Engineer: The target is a CBS domain-containing protein from Actinomycetota: MPLVSDVMTRSLLTISAEAKLGEAAQRMEERGVGAVVVLEGERVAAILTERDVLKAVAAGQDGSALITDWMTRHPDTIEPTDTTDHAAALMIHGGFRHLPVVEEGRVVGILSIRDLMRVALEDRAPRGV

The starting nanobody, numbered sequentially along its chain, is: QVQLQESGGGLVQPGGSLRLSCAASGFTVRTSHMSWVRQAPGEGREWVSSILGDSGDIYYADSVKGRFTIARDNVKNTLYLLMDSLKSDDTAVYYCARLEFPPFGVSWGQGTQVTVSS

Analyst: Every structure and binding outcome here is a computed prediction, not a measurement.

Engineer: What does Y59T do in the binder's CDR2?

Analyst: The starting design has no reliable pose, so Tyr59's partners are unknown. Computed binding goes down. The mutant cannot be placed confidently either, leaving the cause unclear.

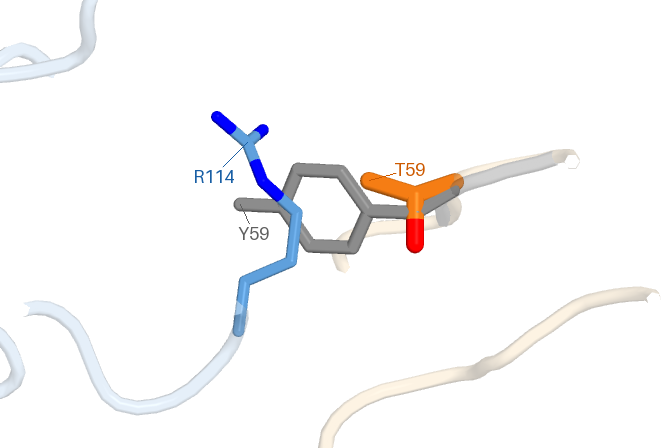
Y59T near target Arg114, with the old binder overlaid on the new pose, the old side chain gray, the new orange and the target blue. Here and below, any dashes link polar atoms that lie close in one sampled model; the description keeps to bonds found in a majority of the models.

Engineer: And S35P, in CDR1?

Analyst: Ser35's contacts are likewise unknown. The change is predicted to impair binding. The pose stays uncertain, though proline may disturb the strand by removing a backbone hydrogen-bond donor.

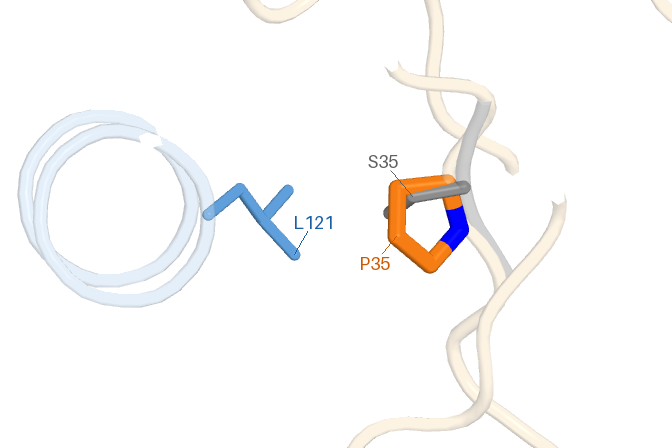
S35P near target Leu121, with the old binder overlaid on the new pose.

Engineer: What about V106T, in CDR3?

Analyst: Val106 has no assignable partners. This change is predicted to stabilize the complex, and the mutant becomes the working design. A credible pose emerges, with Thr106 grazing target Leu121 and Arg124. Replacing a methyl with a hydroxyl may suit a partly exposed position.

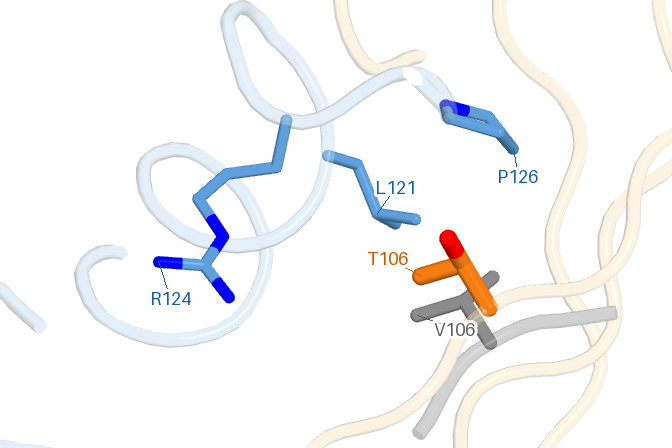
V106T beside target Leu121, Arg124 and Pro126.

Engineer: How does F101Y fare on that background?

Analyst: Phe101, in CDR3, rests against target Ala88 and Ile92. Computed binding is essentially unchanged, so phenylalanine stays. Tyrosine keeps both contacts, while binder Phe104 loses target Met1. The added hydroxyl seems to offer little.

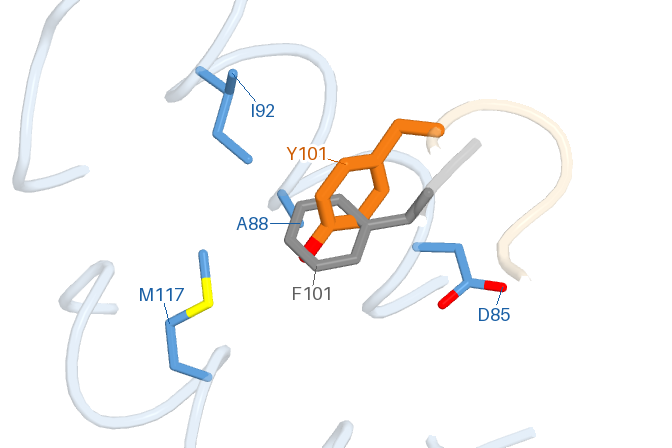
F101Y among target Asp85, Ala88, Ile92 and Met117.

Engineer: What happens with S50N?

Analyst: Ser50, in CDR2, lies against target Met117. The change is predicted to destabilize the complex. No dependable pose remains; a larger, polar amide may fit poorly beside methionine.

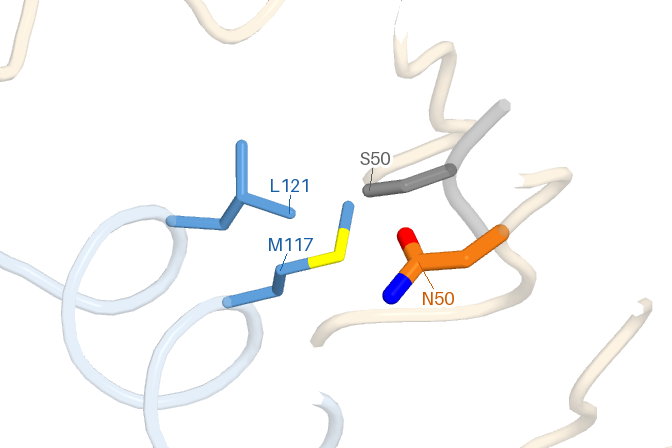
S50N beside target Met117 and Leu121.

Engineer: And S50W+P103K?

Analyst: Ser50 meets target Met117, while CDR3's Pro103 brushes target Asp85. Computed binding falls sharply, and the pose becomes uncertain. Crowding at position 50 would fit the asparagine result too, but lysine's share cannot be separated.

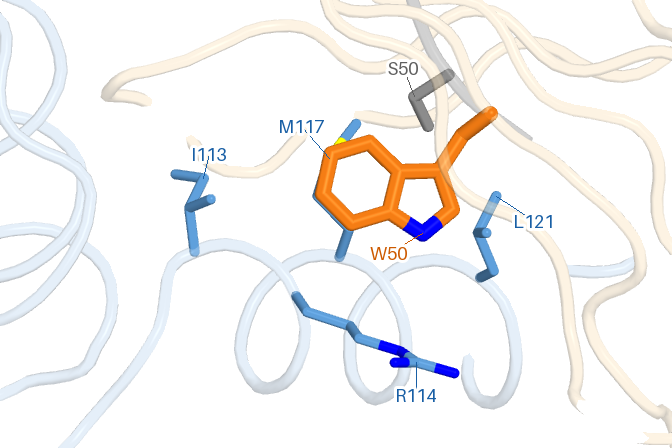
S50W among target Ile113, Arg114, Met117 and Leu121.

Engineer: What does S35V do?

Analyst: In the working design, Ser35 lightly touches target Leu121. Valine is predicted to impair binding severely, with no convincing pose. Together with the proline result, this suggests the site prefers something small and polar.

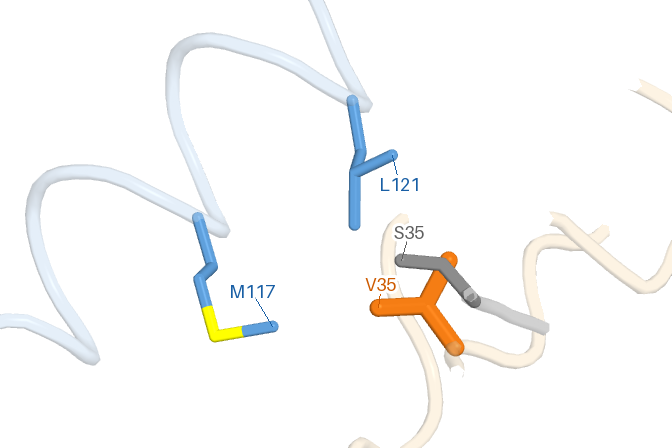
S35V near target Met117 and Leu121.

Engineer: How about L99D?

Analyst: Leu99, in CDR3, nestles against target Ala120 and Leu121. Computed binding drops. The binder's placement becomes unreliable, plausibly because burying a carboxylate against nonpolar side chains is costly.

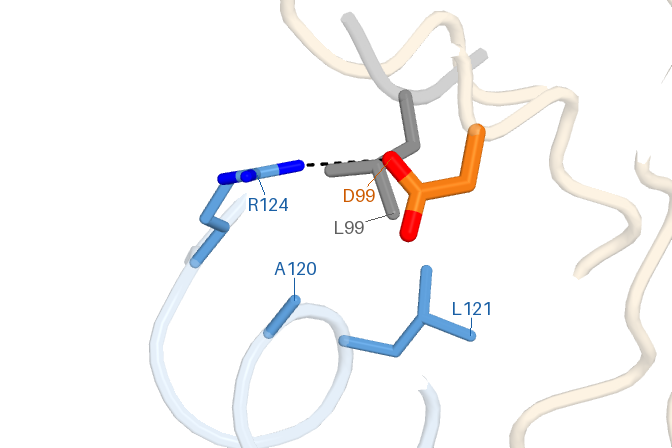
L99D beside target Ala120, Leu121 and Arg124.

Engineer: What comes of Y59K+T106W?

Analyst: Tyr59 hydrogen-bonds to target Arg97 and lies against it, Ile113, Arg114 and Met117. Binder Thr106 skims target Leu121 and Arg124. The pair is predicted to destabilize the complex greatly, leaving no trustworthy pose. Lysine could repel the arginines, or tryptophan could crowd its neighbors; neither effect is isolated.

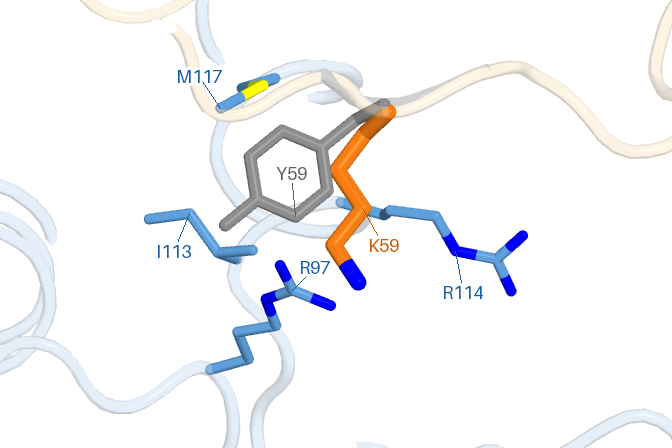
Y59K overlaid on the earlier pose, with target Arg97, Ile113, Arg114 and Met117.

Engineer: And Y59P, replacing that same well-connected tyrosine?

Analyst: Computed binding holds about level, so the working design stands. Pro59 touches only target Ile113. Binder Ser50 loses target Met117, and binder Tyr60 loses its backbone hydrogen bond to target Arg114. However, binder Leu52 and Phe101 gain target Ile92 and Ala89, respectively, which may compensate.

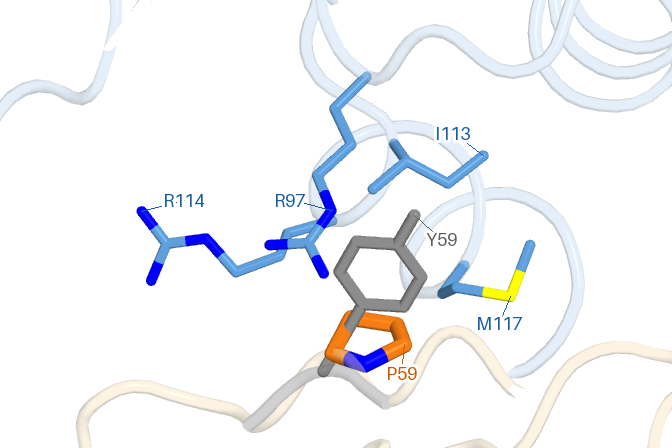
Y59P among target Arg97, Ile113, Arg114 and Met117.

Engineer: What about A97L?

Analyst: Binder Ala97, at the base of CDR3, just reaches target Leu121. The change is predicted to impair binding. The pose is unresolved, perhaps because leucine's bulk displaces the loop.

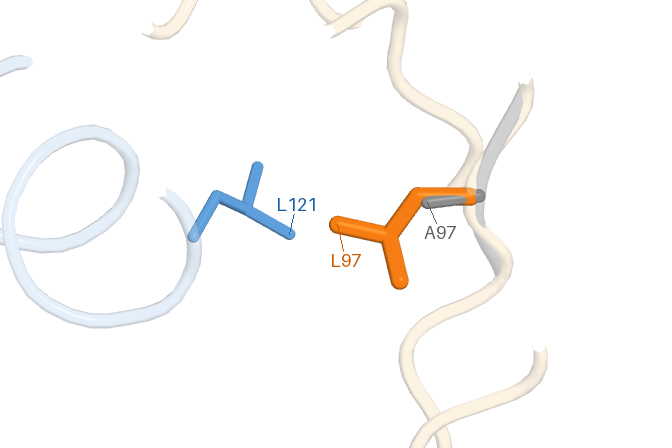
A97L overlaid on the earlier pose, near target Leu121.

Engineer: How does P102W fare?

Analyst: Pro102, in CDR3, sits against target Ala89. Predicted binding stays about the same, and proline is retained. Tryptophan finds no consistent partner. Binder Asp57 gains a salt bridge to target Arg51 while binder Trp47 loses target Leu121, possibly an even trade.

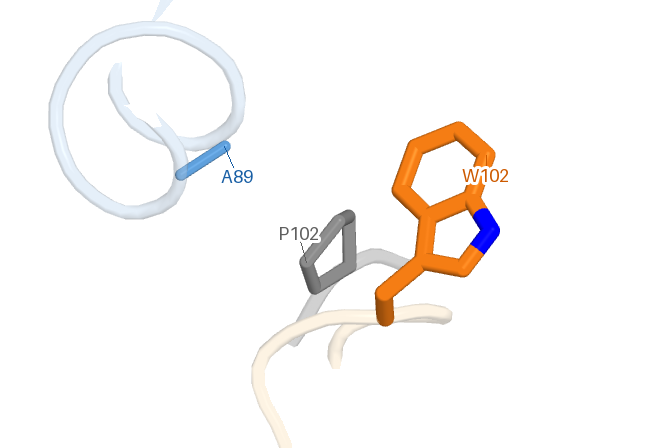
P102W near target Ala89.

Engineer: And H33A+P103S?

Analyst: His33, in CDR1, grazes target Ile92, and binder Pro103 grazes target Asp85. Computed binding goes up substantially, and both changes join the working design. Ala33 has no steady partner, while Ser103 brushes target Met1 and Arg124.

Elsewhere, framework Gln39 and Arg45 gain hydrogen bonds to the backbone of target Gly128 and Ala125, respectively, and binder Ser35 settles against target Leu121. Binder Lys65 no longer sits near the like-charged target Arg114, though binder Trp47 and Tyr59 lose their packing with target Leu121 and Arg97. Less bulk and a freer loop may let the binder reseat, but neither change can be credited alone.

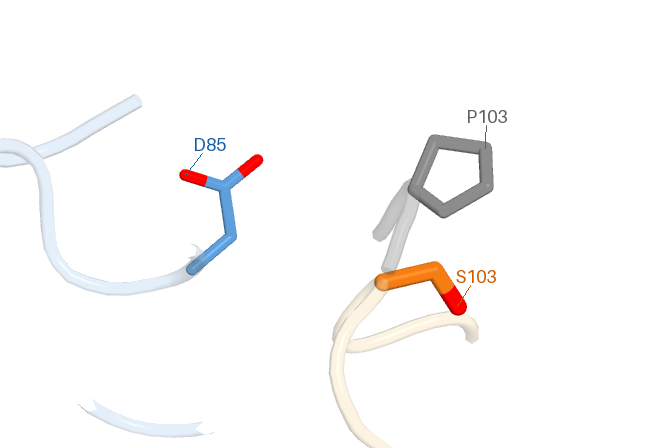
P103S near target Asp85.

Engineer: From there, what does F104Y do?

Analyst: Phe104, in CDR3, contacts target Met1, Thr84, Asp85, Ala88, Leu116 and Ala120, and its backbone hydrogen-bonds to target Arg124. The change is predicted to destabilize the complex. Tyrosine keeps target Thr84, Leu116 and Ala120 and hydrogen-bonds to Leu116's backbone, but binder Ser35 and Leu99 lose target Leu121. Accommodating the hydroxyl may pull the surrounding packing apart.

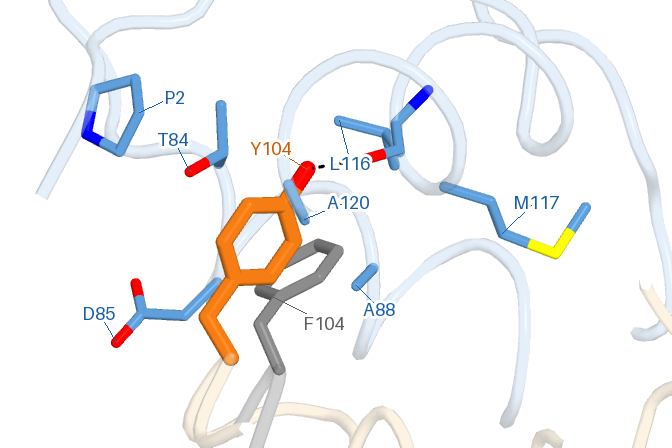
F104Y among target Thr84, Asp85, Ala88, Leu116 and Ala120.

Engineer: And F104L, starting from those same phenylalanine contacts?

Analyst: It is predicted to improve binding and is carried forward. Leucine keeps target Thr84 and Ala88 and the backbone bond to Arg124. Binder Asp57 gains a salt bridge to target Arg51, although binder Arg45 approaches the like-charged target Arg127. A smaller nonpolar side chain may let the wider interface settle despite touching less itself.

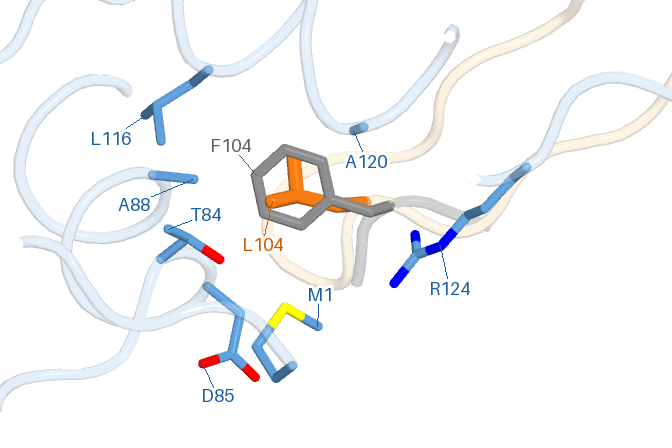
F104L among target Met1, Thr84, Ala88, Leu116 and Arg124.

Engineer: Which design comes out best overall?

Analyst: The one carrying H33A+P103S+F104L+V106T: QVQLQESGGGLVQPGGSLRLSCAASGFTVRTSAMSWVRQAPGEGREWVSSILGDSGDIYYADSVKGRFTIARDNVKNTLYLLMDSLKSDDTAVYYCARLEFPSLGTSWGQGTQVTVSS

Its computed binding is far better than the starting design's, with moderate confidence in the modeled interface.

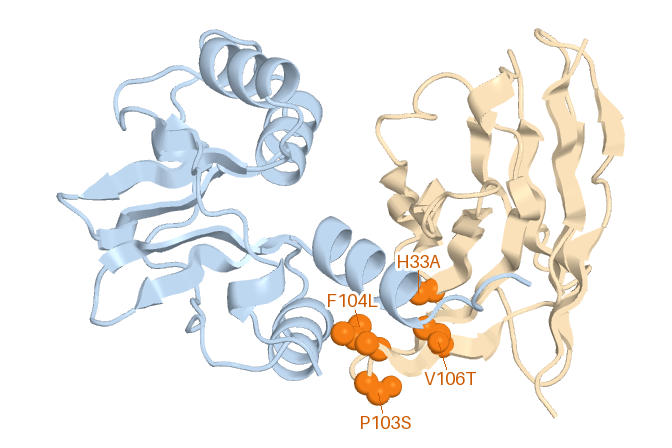
The final complex, with the target pale blue, the binder pale orange and the changed side chains as orange spheres.

Engineer: So what does this target want from a binder?

Analyst: The predictions favor nonpolar cover for its helices. Binder Leu52, Tyr59, Leu99 and Phe101 gather around target Met117, while binder Phe101, Pro102 and Leu104 cover target Ala88. Framework Trp47 lies against target Arg114, Arg118 and Glu122, and framework Trp108 against target Leu121 and Arg124 through Pro126.

Polar partners complete the modeled interface: binder Asp57 pairs with target Arg51 and Arg97, binder Asp62 pairs with target Arg114, and framework Gln39 and Arg45 hydrogen-bond to the target's backbone. No mutant tests these directly.

On the binder, the predictions favor small residues at 35, 50 and 97, leucine over an aromatic ring at 104, threonine over valine at 106, and Ala33 together with Ser103. They tolerate proline at 59, tyrosine at 101 and tryptophan at 102 without gain. They disfavor proline or valine at 35, extra bulk at 50 or 97, a negative charge at 99 and tyrosine at 104.